The starting design was a 68-residue minibinder that laid two helices against 4-diphosphocytidyl-2-C-methyl-D-erythritol kinase from Bacteroidales. All structures and binding effects described here were predicted by computation, and none was measured.

Target sequence: MVVYPNVKINLGLSVLRRRPDGYHDIETLFVPYFGMTDVLEIVPSDKLRFVPSDNVTWQDDLTLRAYSLLKSDFDLPPVEIRLEKRTAVGAGLGGGSADAAFTLMALTEMFQLGLEDWQLADYAACLGSDCPIFIYNRPMFGEGRGDRLSDYDLDLSGYEIRVEVPEGVRVSTSEAYSRVIPRERLALPPLREALRYPVEMWPDVLFNDFETSVFPIHPEVERLKARFYADGAVYASMSGSGSAVFGLFRK

Starting binder sequence: MSKEMKLLLLKFRLKKKLASAIETFEIYADDYDEMSKEERIEKLEILEKYLNEAKEIIEQMIEVEKEN

The binder's first helix supplied most of the interface. Near one end, Phe12 rested against the target's Pro189, Val205 and Phe207, while Arg13 paired with target Asp204. The middle of the helix passed target Leu186 and Thr212, and the far end reached Arg179, Pro216 and Ile217. From the second helix, Lys43, Ile46, Lys49 and Tyr50 met the target between Pro216 and Glu222.

Each variant was made from, and compared with, the best design at that point, called the parent sequence.

## Variant 1: K15A

Binder Lys15 hydrogen-bonded to the target's loop backbone at Leu186 and Ala187 and leaned on Leu188. The swap to alanine was predicted to be neutral, and the parent sequence stayed. Ala15 only grazed the loop, while binder Glu23 gained contacts with target Val180, Ile181 and Thr212. Either the lysine contributed little or those gains offset its loss.

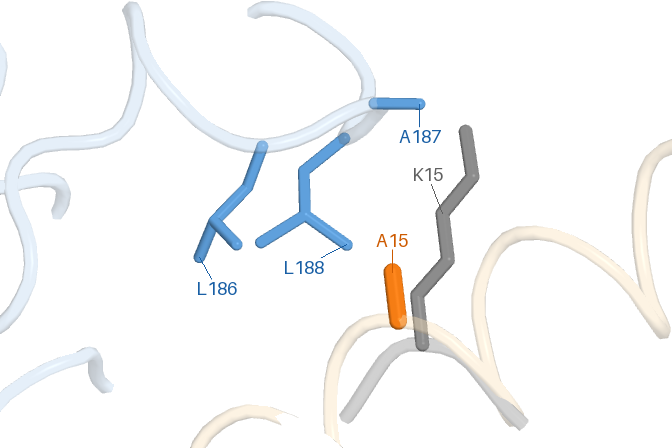
K15A beside target Leu186, Ala187 and Leu188, with the old side chain in gray, the new one in orange and target residues in blue. Throughout, dashed lines are the polar contacts of just the one model drawn; the description keeps to bonds found in a majority of the models.

## Variant 2: T24L

Thr24, on the binder's first helix, sat against target Pro216. With leucine there, the variant scored below the parent sequence and was set aside. No reliable bound arrangement emerged, possibly because the longer side chain did not fit where the helix passed the proline.

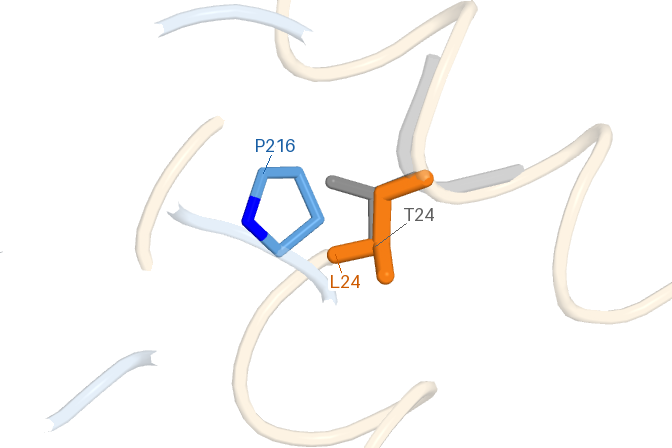
T24L next to target Pro216.

## Variant 3: L9Y

Tyrosine replaced binder Leu9, which touched target Asp204 from early in the first helix. This variant underperformed in silico and was dropped. The binder could not be placed with confidence, so no contacts showed whether the ring or its hydroxyl was responsible.

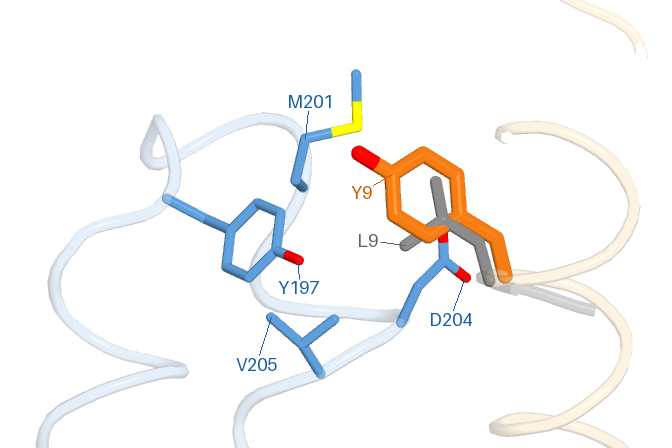
L9Y among target Tyr197, Met201, Asp204 and Val205.

## Variant 4: K15S

Binder Lys15, which reached the target loop from Leu186 to Leu188, was shortened to serine. The swap was predicted to be beneficial and entered the parent sequence. Ser15 kept the hydrogen bond to the Ala187 backbone and nestled against Ala187 and Leu188. Binder Lys11 also met Ala187, and binder Glu23 bonded to the backbone of target Ile181. Serine probably allowed a close approach while supplying a hydrogen bond that alanine's side chain could not.

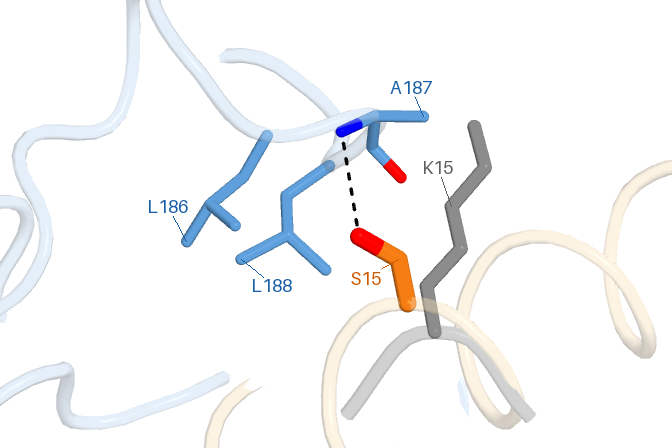
K15S at the target loop containing Leu186, Ala187 and Leu188.

## Variant 5: A19L

Midway along the first helix, binder Ala19 lay against target Leu186 and Thr212. The leucine variant scored below the parent sequence, so alanine stayed. Leu19 kept both neighbors and reached target Ile181, but binder Ser15 lost its packing against Ala187. The added bulk may have eased the helix away from the loop.

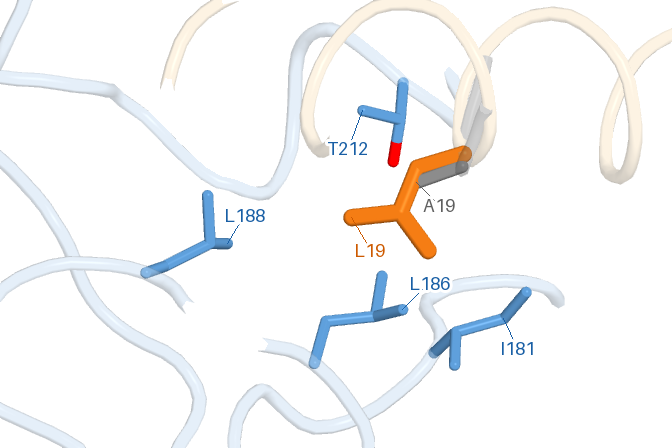
A19L with target Ile181, Leu186, Leu188 and Thr212.

## Variant 6: S15V

Valine took the place of binder Ser15, which bonded to the target's Ala187 backbone and touched Leu188. The prediction was deleterious, and serine was retained. Val15 contacted Leu186 and Leu188 without the hydrogen bond. Binder Lys11 left Ala187, and binder Lys16 moved its salt bridge from target Glu211 to Asp209. A branched, nonpolar side chain seemed a poorer partner for this stretch of backbone.

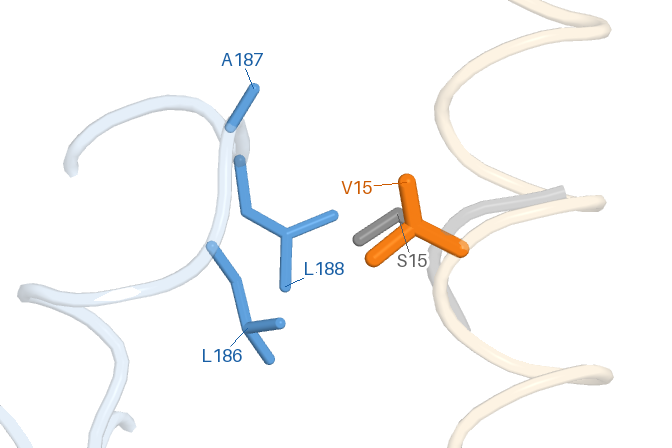
S15V alongside target Leu186, Ala187 and Leu188.

## Variant 7: E23W

Binder Glu23 touched target Arg179, Ile181 and Thr212 and hydrogen-bonded to the Ile181 backbone. Tryptophan in its place underperformed in silico and was not kept. Trp23 still met Arg179 and Thr212, but neither it nor binder Ile22 held on to Ile181, and binder Ser15 lost Leu188. The large ring probably crowded the loop.

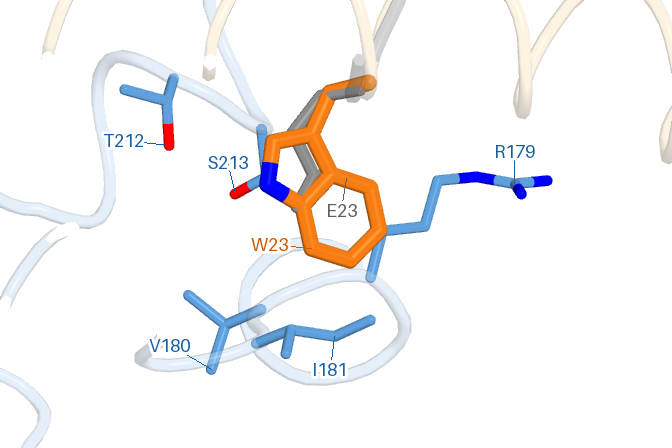
E23W near target Arg179, Ile181 and Thr212.

## Variant 8: L8F

At the edge of the interface, binder Leu8 only brushed target Tyr197. The phenylalanine variant scored below the parent sequence and was discarded. Phe8 engaged the tyrosine no more closely. Elsewhere, binder Phe12 gained Ala187, while Ser15 and Lys16 lost packing against target Leu188 and Thr212, respectively. Contacts at the swapped position did not explain the decline.

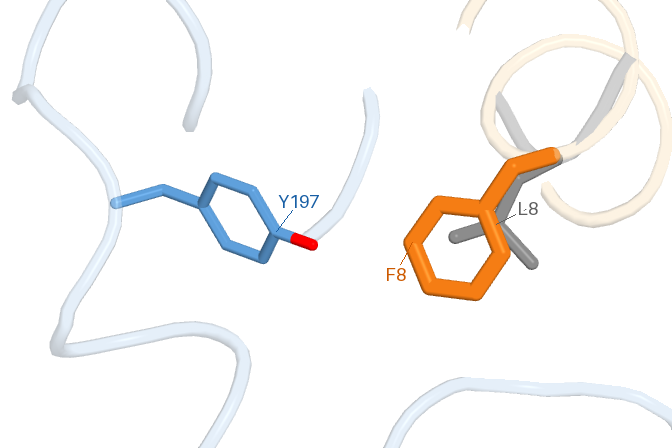
L8F and target Tyr197.

## Variant 9: F12L

Binder Phe12 occupied a hydrophobic patch formed by target Leu188, Pro189, Val205 and Phe207. Swapping it for leucine was predicted to be strongly deleterious, and phenylalanine stayed. The variant had no dependable placement on the target. Because leucine is also hydrophobic, the patch likely needed the size and flat face of the ring.

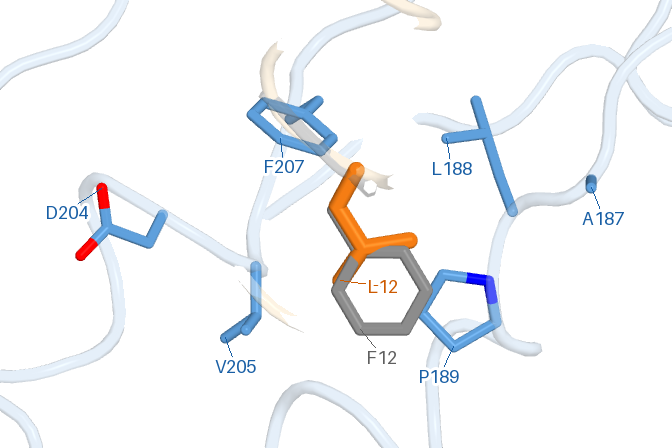
F12L amid target Leu188, Pro189, Val205 and Phe207.

## Variant 10: I27P

Proline replaced binder Ile27, which lay against target Arg179, Pro216 and Ile217. The variant scored far below the parent sequence and was rejected. No convincing complex was modelled. Proline lacks the backbone amide hydrogen that a helix uses, so it may have distorted the first helix as well as removing hydrophobic contact.

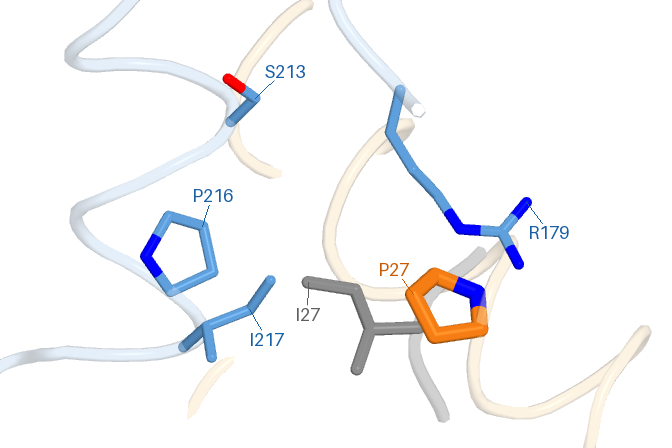
I27P with target Arg179, Ser213, Pro216 and Ile217.

## Variant 11: D30E

Binder Asp30 formed a salt bridge with target Arg179. Lengthening it to glutamate scored about level with the parent sequence, which was left unchanged. Glu30 made the same salt bridge, suggesting that the flexible arginine could accommodate an acid of either length.

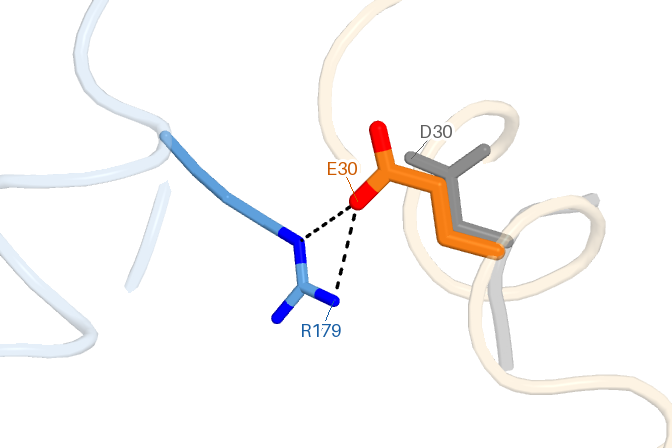
D30E beside target Arg179.

## Variant 12: Y50E

On the binder's second helix, Tyr50 rested on target Glu222 and hydrogen-bonded to it. A glutamate here underperformed by a wide margin in silico and was not carried forward. Its bound position was uncertain. The swap plausibly cost both the ring's packing and a hydrogen-bond donor, while setting one negative charge against another.

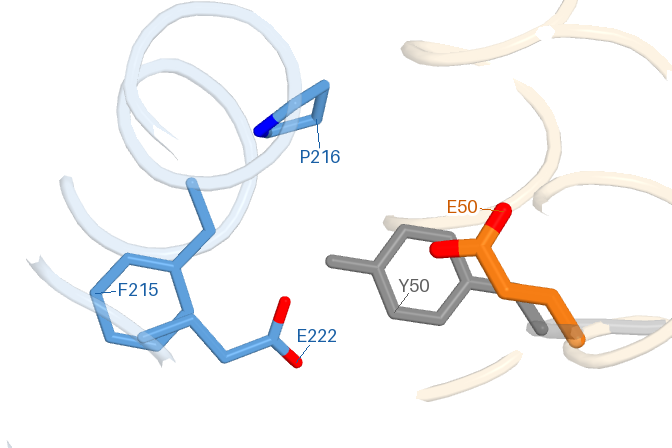
Y50E near target Phe215, Pro216 and Glu222.

## Variant 13: I27E

Binder Ile27, the neighbor of target Arg179, Pro216 and Ile217, was changed to glutamate. The swap was predicted to be highly deleterious, so isoleucine remained. No trustworthy binding geometry resulted. Glutamate suits helices and might have paired with the arginine, so this result, together with I27P, pointed to a need for nonpolar packing here.

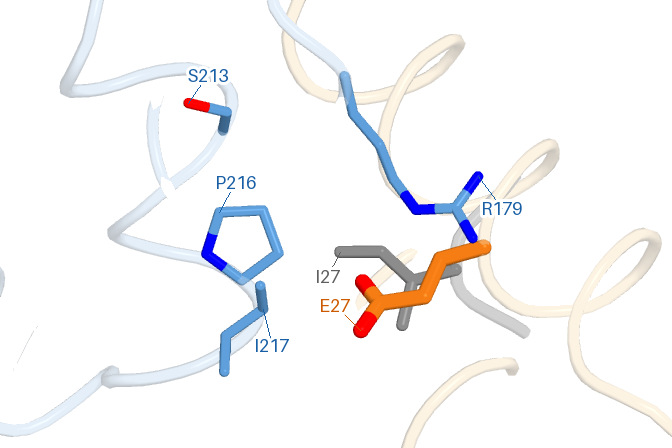
I27E among target Arg179, Ser213, Pro216 and Ile217.

## Variant 14: S15M

Methionine replaced binder Ser15, which touched target Ala187 and Leu188 and bonded to the Ala187 backbone. The variant scored below the parent sequence and was set aside. Met15 lay against Leu186 and Leu188 with no hydrogen bond, while binder Lys11 lost Ala187 and binder Ala19 lost Leu186. As with valine, hydrophobic contact apparently could not replace serine's compact polar fit.

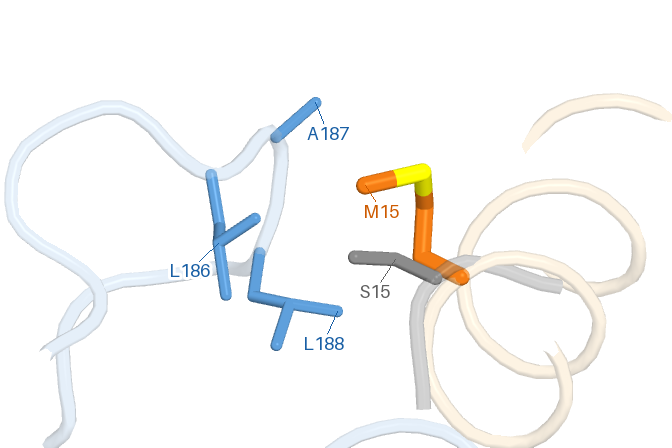
S15M next to target Leu186, Ala187 and Leu188.

## Variant 15: E23A

Binder Glu23, with its hydrogen bond to the target's Ile181 backbone and its contacts with Arg179 and Thr212, was trimmed to alanine. This variant greatly outperformed the parent sequence in silico and replaced it, carrying K15S/E23A forward. Ala23 touched only Arg179, and binder Phe12 gained target Ala187.

Those contacts alone did not explain so large a gain. Alanine favors helices and may have avoided the cost of partly burying a charge. The tryptophan result also suggested that space was limited.

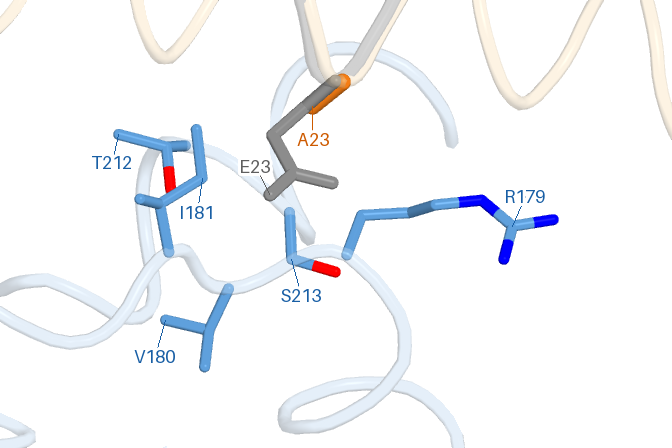
E23A alongside target Arg179, Ile181 and Thr212.

## Variant 16: T24W

Tryptophan was placed at binder position 24, where threonine touched target Pro216. The variant scored far below the parent sequence, and threonine was kept. Trp24 still contacted Pro216, so the contacts offered no clear cause. Since leucine had also fared worse here, limited room was a reasonable inference.

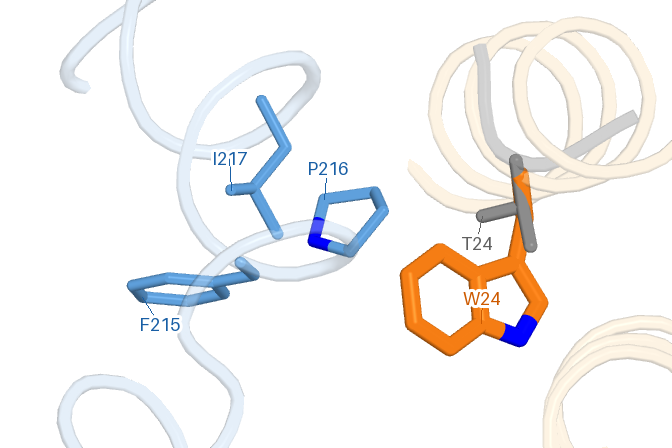
T24W with target Phe215, Pro216 and Ile217.

## Variant 17: L9F

In the current parent sequence, binder Leu9 leaned on target Met201. Phenylalanine was predicted to be neutral and was not adopted. Phe9 spread across target Tyr197, Met201 and Val205 without evident benefit. Its tolerance hinted that tyrosine's hydroxyl had been the earlier difficulty, although the two swaps were made in different parent sequences.

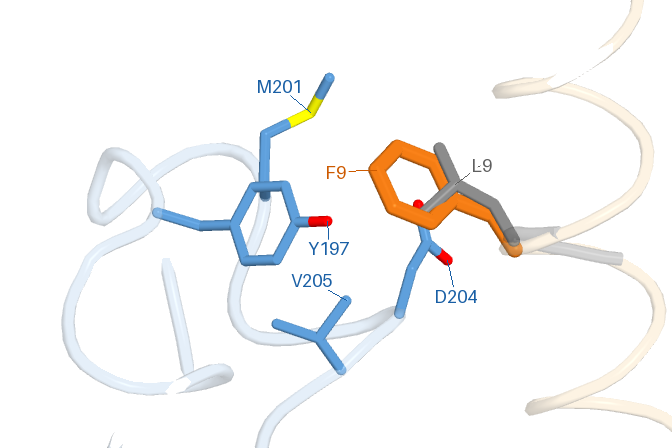
L9F near target Tyr197, Met201, Asp204 and Val205.

## Variant 18: K16F

Binder Lys16 touched target Phe207 and Thr212 and formed a salt bridge with Glu211, but also lay near the like charge of target Lys225. The swap to phenylalanine was predicted to be beneficial and joined the parent sequence. Phe16 settled against target Leu188, Phe207, Asn208, Glu211 and Thr212, and binder Ser20 gained contact with Thr212. Broader packing and relief of charge repulsion probably outweighed the lost salt bridge.

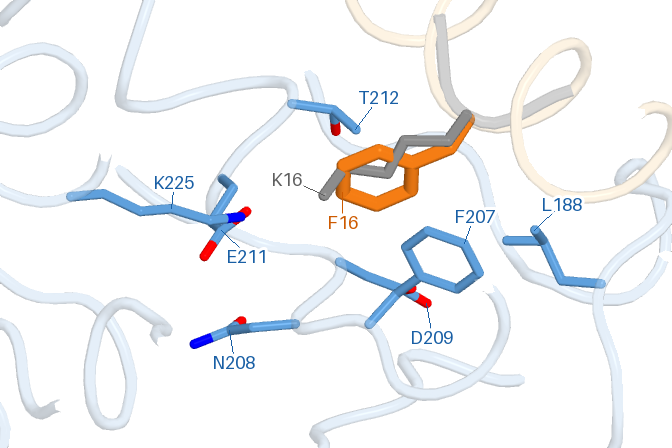
K16F amid target Leu188, Phe207, Asn208, Glu211, Thr212 and Lys225.

## The resulting design

The best design overall carried K15S/E23A/K16F. It scored far above the starting design, and its interface was modelled with confidence.

Final binder sequence: MSKEMKLLLLKFRLSFKLASAIATFEIYADDYDEMSKEERIEKLEILEKYLNEAKEIIEQMIEVEKEN

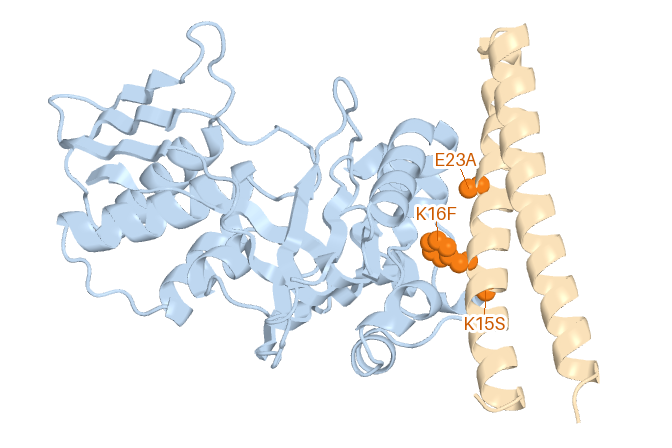
The whole final complex, with the target in pale blue, the binder in pale orange and side chains that differ from the start as orange spheres.

## What the predictions favored

The predictions favored an interface carried by binder positions 12, 27 and 50, where every swap tried was strongly deleterious. These called for a phenylalanine ring on the target patch around Val205 and Phe207, a nonpolar isoleucine by Arg179 and Ile217, and a hydrogen-bonding tyrosine at Glu222, respectively. Another phenylalanine at binder position 16 extended the packing around target Leu188 and Phe207.

Along the middle of the first helix, small side chains were preferred: serine at 15 to bond with the target's loop backbone, alanine at 19 and 23, and threonine at 24. Binder position 30 accepted either acid opposite target Arg179, and position 9 accepted leucine or phenylalanine.

The predictions argued against bulk at binder positions 19, 23 and 24, valine or methionine at 15, phenylalanine at 8 and tyrosine at 9. They also disfavored leucine at 12, proline at 27 and glutamate at 23, 27 or 50. Overall, they favored large side chains at the anchoring sites and compact ones between them, even where a larger residue touched more of the target.